# Mutating a nanobody against a Turicimonas RelE/StbE toxin

The target is a type II toxin-antitoxin mRNA interferase toxin of the RelE/StbE family, from Turicimonas.

Target sequence: MLNLEITNSFKKDLKTCRRRNLDIQKLDYVFQKLLQEEDVSLFKDHALIGNWINHRELHIQSDWLLIYIKTSESIIAVRTGSHADLFETQHH

Starting nanobody, numbered sequentially: QVQLQESGGGLVQAGGSLRLSCTTSGRTDSVEALSWFRQAPGEEREFVGAIILEIGFRYYADSVKGRFTISRDNAKNTFYLQMNSLKTEDTAVYYCAAGTEMVIRVRASLYDYWGQGTQVTVSS

Structure prediction before any mutation:
């Protein structure tokens, strides 16, 4: 079992997810898989590059992403939301 | 600077249910996570489950998943461990532990604030 750490940016993102009525139980399921080090390849889990080096991304569902860091001891939840929310900050 | 007190332990038959309470006091606004641990005789404290308060995420050890549920009473600074379908292997002293960060730590050595423990005994 891994530790779980929640960032302040993730907390803010989660409030947006709740306002959009996203099913938080799906996120909880993904966290449980990650903390138990179970296979998450069905969520299209992959490493990120560039400014997101050492981060991973997976898809909780269509257009709902989780960005996280995995260490030997911990899962760090960094961001969650739509692709637009997470990657399009330079447009606004 | 956070004080914790467990209650609700006792003797129960296998297959039965029991609800433990953990009441927090002191600087309770600094508590971000609450965890339950247990210790059987001659064993180390083992992780049972936890909640991160701000986001409501609950996480359970495999040995209790589906049988135990963590909940809270916001008005009373009280957290509950509902234990269903109890087994003799669940016999232990149960402790609550508090953290001031939004982190679930699965090792007991990483917690600073502990309750005194409450005994749960499951008879066959």
């Amino acid at each position: 079992m891994l530790n779980l750490e929640i960032t302040n940016s993730f907390k803010k993102d989660l409030k947006t997810c709740r306002r959009r009525n996203l099913d938080i139980q799906k996120l909880d399921y993904v966290f449980q898989k990650l903390l138990q080090e179970e296979d998450v390849s069905l969520f299209k889990d992959h490493a990120l590059i560039g400014n997101w080096i050492n981060h991973r991304e997976l898809h909780i569902q269509s257009d709902w992403l989780l960005i996280y860091i995995k260490t030997s001891e911990s899962i760090i939840a960094v961001r969650t939301g739509s692709h637009a929310d997470l990657f399009e900050t330079q447009h606004h | 600077q956070v004080q914790l007190q467990e209650s609700g332990g006792g003797l129960v038959q296998a297959g039965g249910s029991l609800r433990l309470s953990c009441t927090t006091s002191g600087r309770t606004d600094s508590v971000e996570a609450l965890s339950w641990f247990r210790q059987a005789p001659g064993e180390e404290r083992e992780f049972v489950g936890a909640i991160i308060l701000e986001i409501g995420f609950r996480y359970y050890a495999d040995s209790v998943k589906g049988r135990f549920t963590i909940s809270r009473d916001n008005a009373k600074n009280t957290f509950y461990l509902q234990m269903n379908s109890l087994k003799t292997e669940d016999t232990a002293v149960y402790y609550c532990a508090a953290g001031t960060e939004m982190v679930i730590r699965v090792r007991a050595s990483l917690y600073d604030y502990w309750g005194q423990g409450t005994q749960v005994t499951v008879s066959s």

All structures and effects on binding described here come from computation, not measurement.

## M102F

This CDR3 mutation ranks worse than the starting nanobody. Like methionine, phenylalanine makes a backbone hydrogen bond with target I6 and rests against I6 and K11. Binder E54 even gains a salt bridge to target K15, so the contacts don't explain the drop.

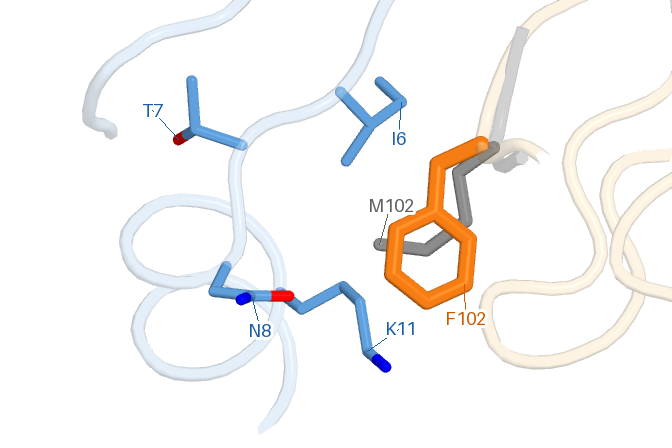
M102F beside target I6, N8 and K11, with the old side chain gray, the new one orange and target residues blue. These views use one predicted model apiece and draw its polar contacts as dashes; the text goes by what most predictions agree on, which may be fewer bonds.

## R105K

R105K is predicted to be neutral. Lysine sits more closely against target N3 than this CDR3 arginine does, but the starting sequence remains the current lead.

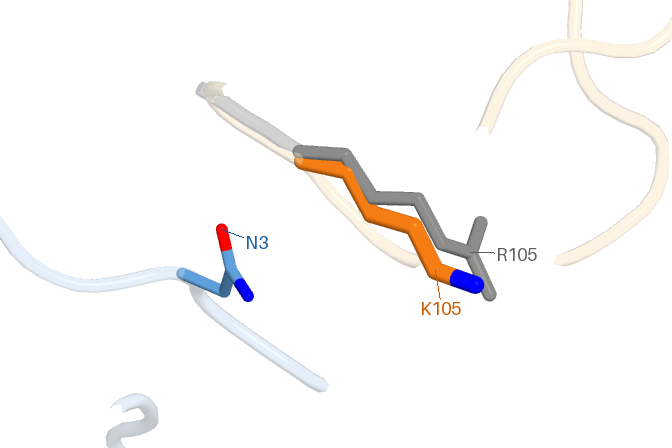
R105K next to target N3.

## V103L+I104F

The pair scores below the current lead. Binder position 103 still touches target E5, while F104 keeps the backbone hydrogen bond and packing with target L4 and also reaches L35. Binder F57, however, loses contact with L4. The added bulk may crowd this patch, though neither mutation is tested alone.

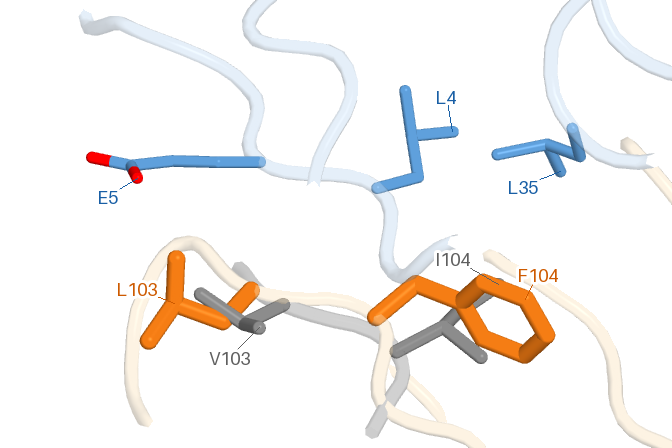
V103L+I104F with target L4, E5 and L35.

## V106K

V106K ranks better and becomes the current lead. Either CDR3 residue lies against target M1 and hydrogen-bonds through its backbone to N3, but binder R105 now settles onto N3 too. A long, flexible side chain with a polar tip may suit the target's N-terminus better than valine.

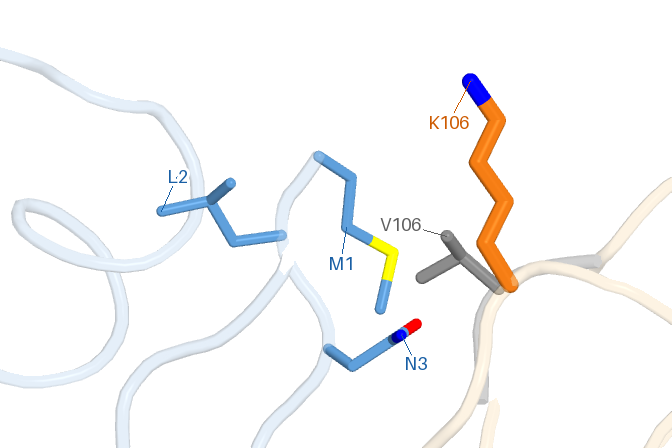
V106K beside target M1, L2 and N3.

## F57R

The calculation strongly disfavors F57R. In CDR2, the original ring covers a largely hydrophobic target patch around L4 and F31, and also touches D28. With arginine, the nanobody cannot be placed reliably, plausibly because burying a charge there is costly even with an aspartate nearby.

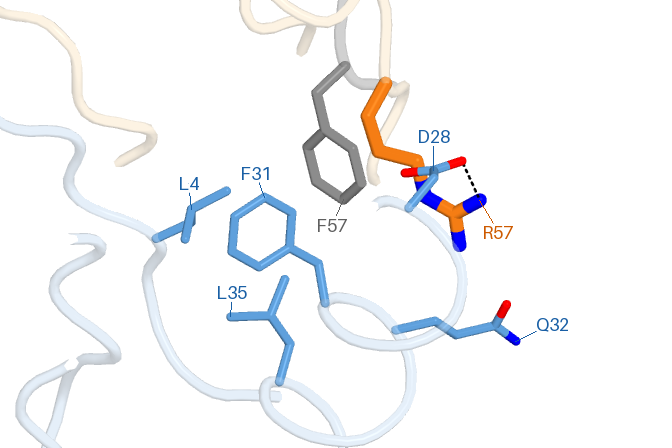
F57R with target L4, D28, F31 and L35.

## L110Q

L110Q is predicted to be beneficial and joins V106K in the current lead. The CDR3 leucine has no stable contact with the target, whereas glutamine grazes target N3. A polar residue may be more comfortable at this rim, although so light a contact is thin evidence.

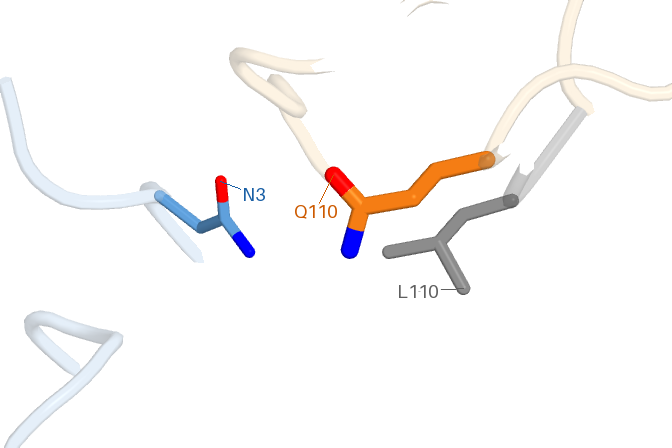
L110Q near target N3.

## Y59V+M102F

This design ranks far worse and yields no trustworthy complex. Y59, in CDR2, normally lies across target M1, Q32, L35 and Q36 and hydrogen-bonds to Q36, while binder M102 covers target I6, N8 and K11. Valine lacks tyrosine's reach and hydroxyl, which probably adds to the penalty seen earlier for M102F.

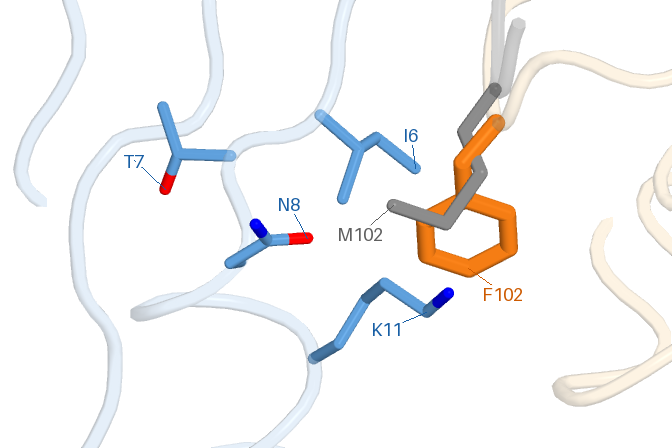
The M102F mutation beside target I6, N8 and K11.

## Y59H

By the model, Y59H is less likely to bind than the current lead. Histidine still touches target L35 and Q36, but loses M1 and hydrogen-bonds to Q32 instead of Q36. The smaller ring seems to do only part of tyrosine's job.

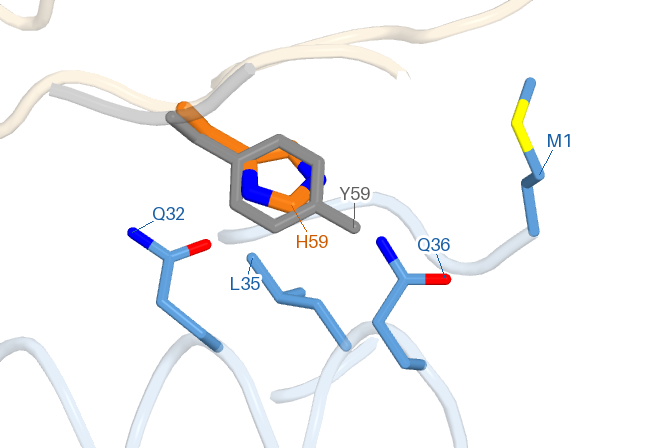
Y59H among target M1, Q32, L35 and Q36.

## G56W

G56W scores about level with the current lead and is not kept. This CDR2 glycine only brushes target R18, and tryptophan finds no lasting contact, suggesting that it points into solvent.

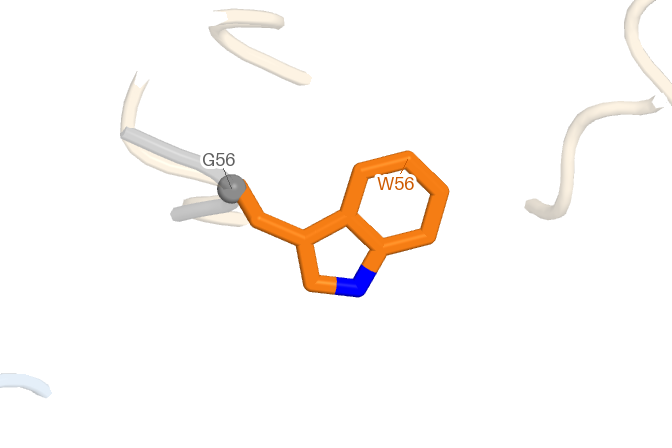
G56W, with no target residue close enough to draw.

## G56Y

Tyrosine here is also predicted to be neutral, so glycine stays. It skims target R18 much as glycine does. Extra aromatic surface apparently offers little without something to settle against.

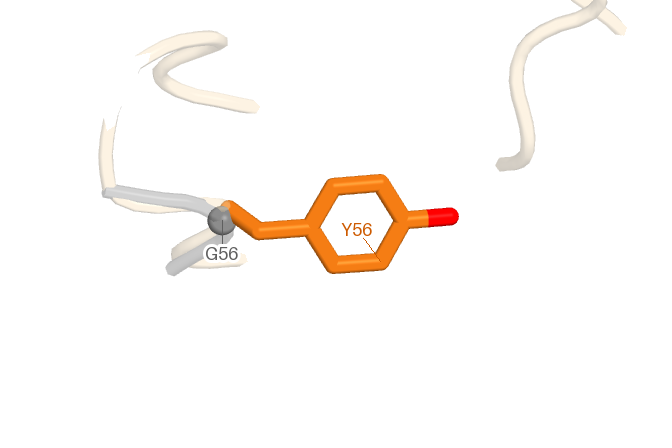
G56Y, with no target residue within drawing range.

## F57S+M102W+I104F+R105Y

This combination scores far below the current lead, and no binding geometry is predicted with confidence. Serine removes the ring that covers target L4, D28 and F31, while bulky aromatics replace the CDR3 residues lying along target N3, L4 and I6. A cavity and crowding could both contribute, but their effects can't be separated.

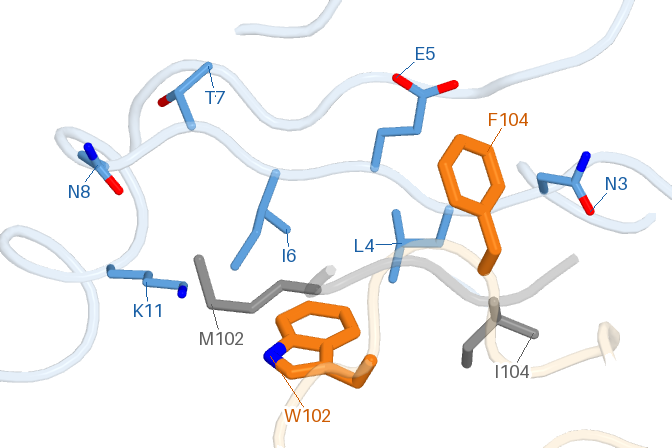
M102W and I104F along target N3, L4, I6 and K11.

## E54A+M102F+R105G+K106V

These mutations are predicted to be strongly deleterious together. Binder A54 still touches target K11, but F102 loses the backbone hydrogen bond to target I6, G105 hardly reaches target N3, and V106 lets go of target M1. Binder F47 also leaves M1, and Y59 no longer rests on target Q32 and Q36, suggesting a general loosening.

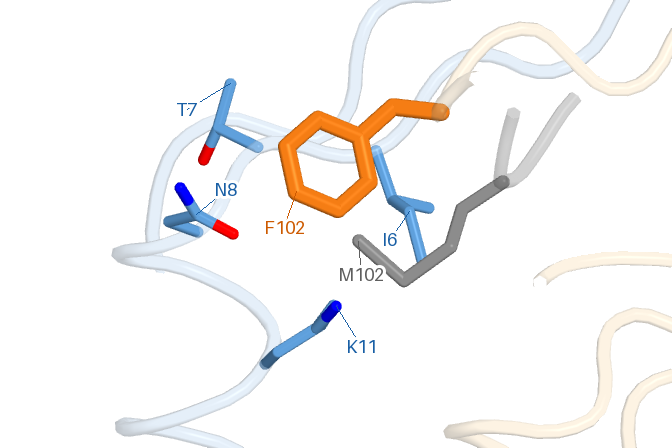
The M102F mutation with target I6, T7, N8 and K11.

## Y59W

Y59W ranks far below the current lead. Tryptophan keeps the hydrophobic contacts with target M1 and L35 but gives up Q32 and Q36, including the hydrogen bond. An aromatic ring alone appears insufficient, and tyrosine's shape and hydroxyl probably both matter.

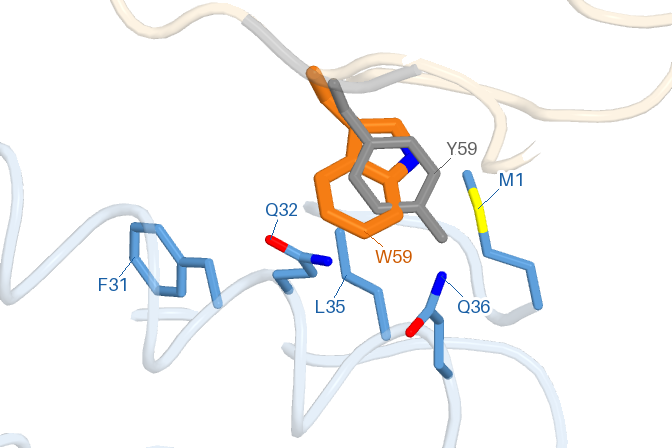
Y59W among target M1, Q32, L35 and Q36.

## E101R+D112H

The calculation favors this CDR3 pair, and both mutations enter the current lead. Neither original acidic residue holds a target contact. R101 now forms a salt bridge with target E5, while H112 stays unengaged. Placing a positive charge near E5 is the likelier explanation, but no design isolates it.

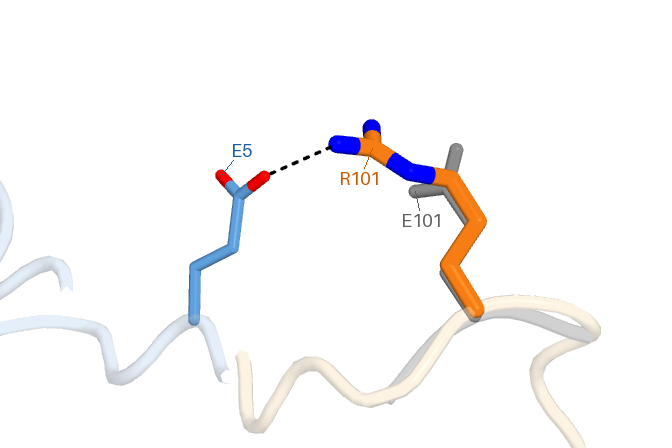
E101R beside target E5.

## R105K

On this background, R105K again ranks about the same and is not kept. Lysine turns a glancing contact with target N3 into closer packing, with no clear predicted benefit.

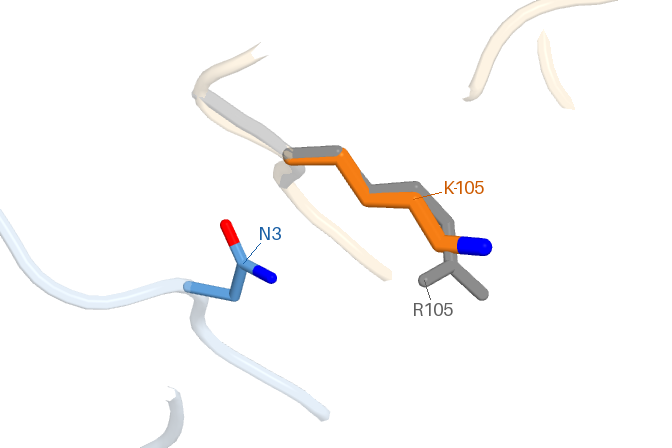
R105K with target N3.

## R58Y+R101T+R107D+Q110L

By the model, this design is far less likely to bind. Binder positions 101 and 107 lose their salt bridges to target E5 and E73, respectively, and D107 may repel E73. Binder L110 drops the light touch on target N3, and Y59 disengages from target Q36. New contacts, including a backbone hydrogen bond from Y58 to target Q32, don't compensate. Lost charge pairing is a plausible cause, though the blame can't be divided.

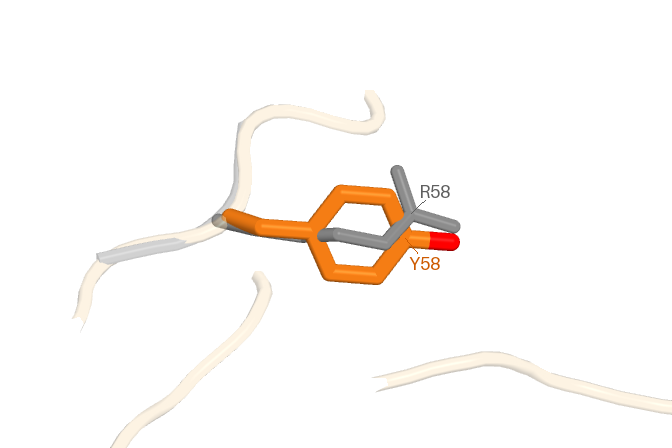
The R58Y mutation, with no target residue near enough to show.

## Y59Q

Y59Q scores far worse than the current lead. Of tyrosine's target partners, glutamine retains only M1, losing Q32, L35 and Q36. Binder E54 also loses a salt bridge to target K11. A flexible amide apparently cannot replace a ring that presents its polar group in a fixed direction.

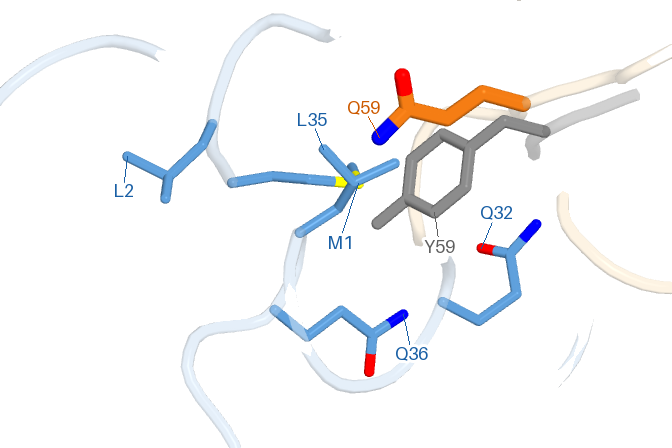
Y59Q with target M1, Q32, L35 and Q36.

## E32K+L53I+G99D+R105K

This design ranks better, and all its mutations are kept. Binder positions 32 (CDR1), 53 (CDR2) and 99 (CDR3) make no persistent target contact before or after. K105 moves closer against target N3, but that mutation is neutral alone. The contacts don't explain the gain, which might reflect loop shape or longer-range electrostatics.

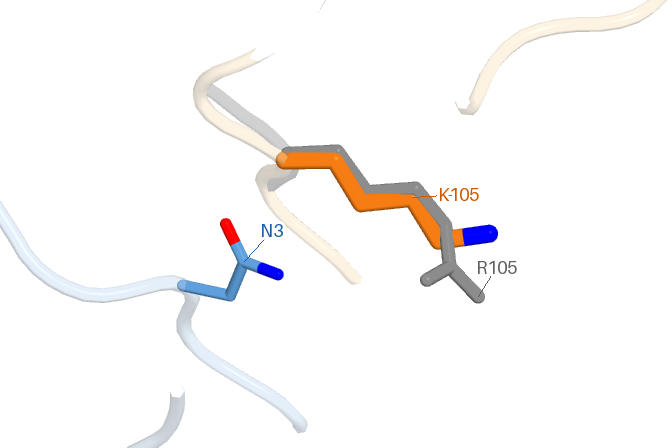
The R105K mutation beside target N3.

## What this target wants from a binder

The best design is E32K+L53I+G99D+E101R+R105K+V106K+L110Q+D112H. It ranks far above the start, and its interface is predicted with confidence.

Final sequence: QVQLQESGGGLVQAGGSLRLSCTTSGRTDSVKALSWFRQAPGEEREFVGAIIIEIGFRYYADSVKGRFTISRDNAKNTFYLQMNSLKTEDTAVYYCAADTRMVIKKRASQYHYWGQGTQVTVSS

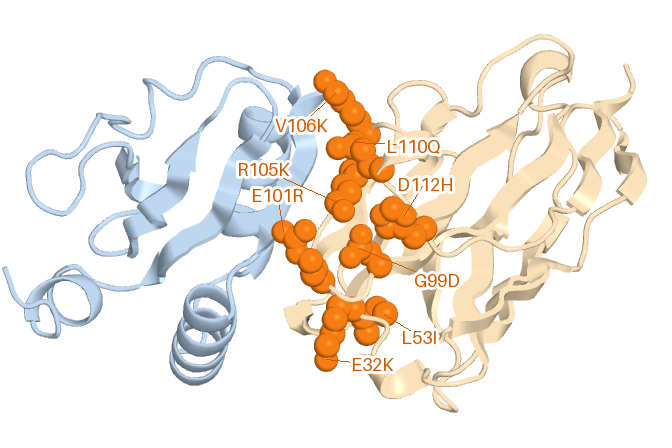
The final complex, with the target pale blue, the binder pale orange and mutated side chains as orange spheres.

The predictions favor a CDR3 that runs along the target's N-terminal strand, with binder M102 and I104 making backbone hydrogen bonds to target I6 and L4. Non-aromatic hydrophobic side chains look safest here. Every design with an aromatic at either position ranks worse, although only M102F is tested alone.

In CDR2, they favor F57 over target L4 and F31, and Y59 spanning target M1, Q32, L35 and Q36 with a hydrogen bond to Q36. Binder I52 and I55 add hydrophobic contact around target I6, and E54 pairs with target K11. Arginine at binder position 57 and every replacement tried at 59 are disfavored, while aromatics at 56 add nothing.

Around this core, the calculation prefers basic or polar binder residues: K106 at target M1, Q110 near target N3, and R101 and R107 opposite target E5 and E73. Evidence for those arginines comes from combined mutations, but it argues against giving up their salt bridges.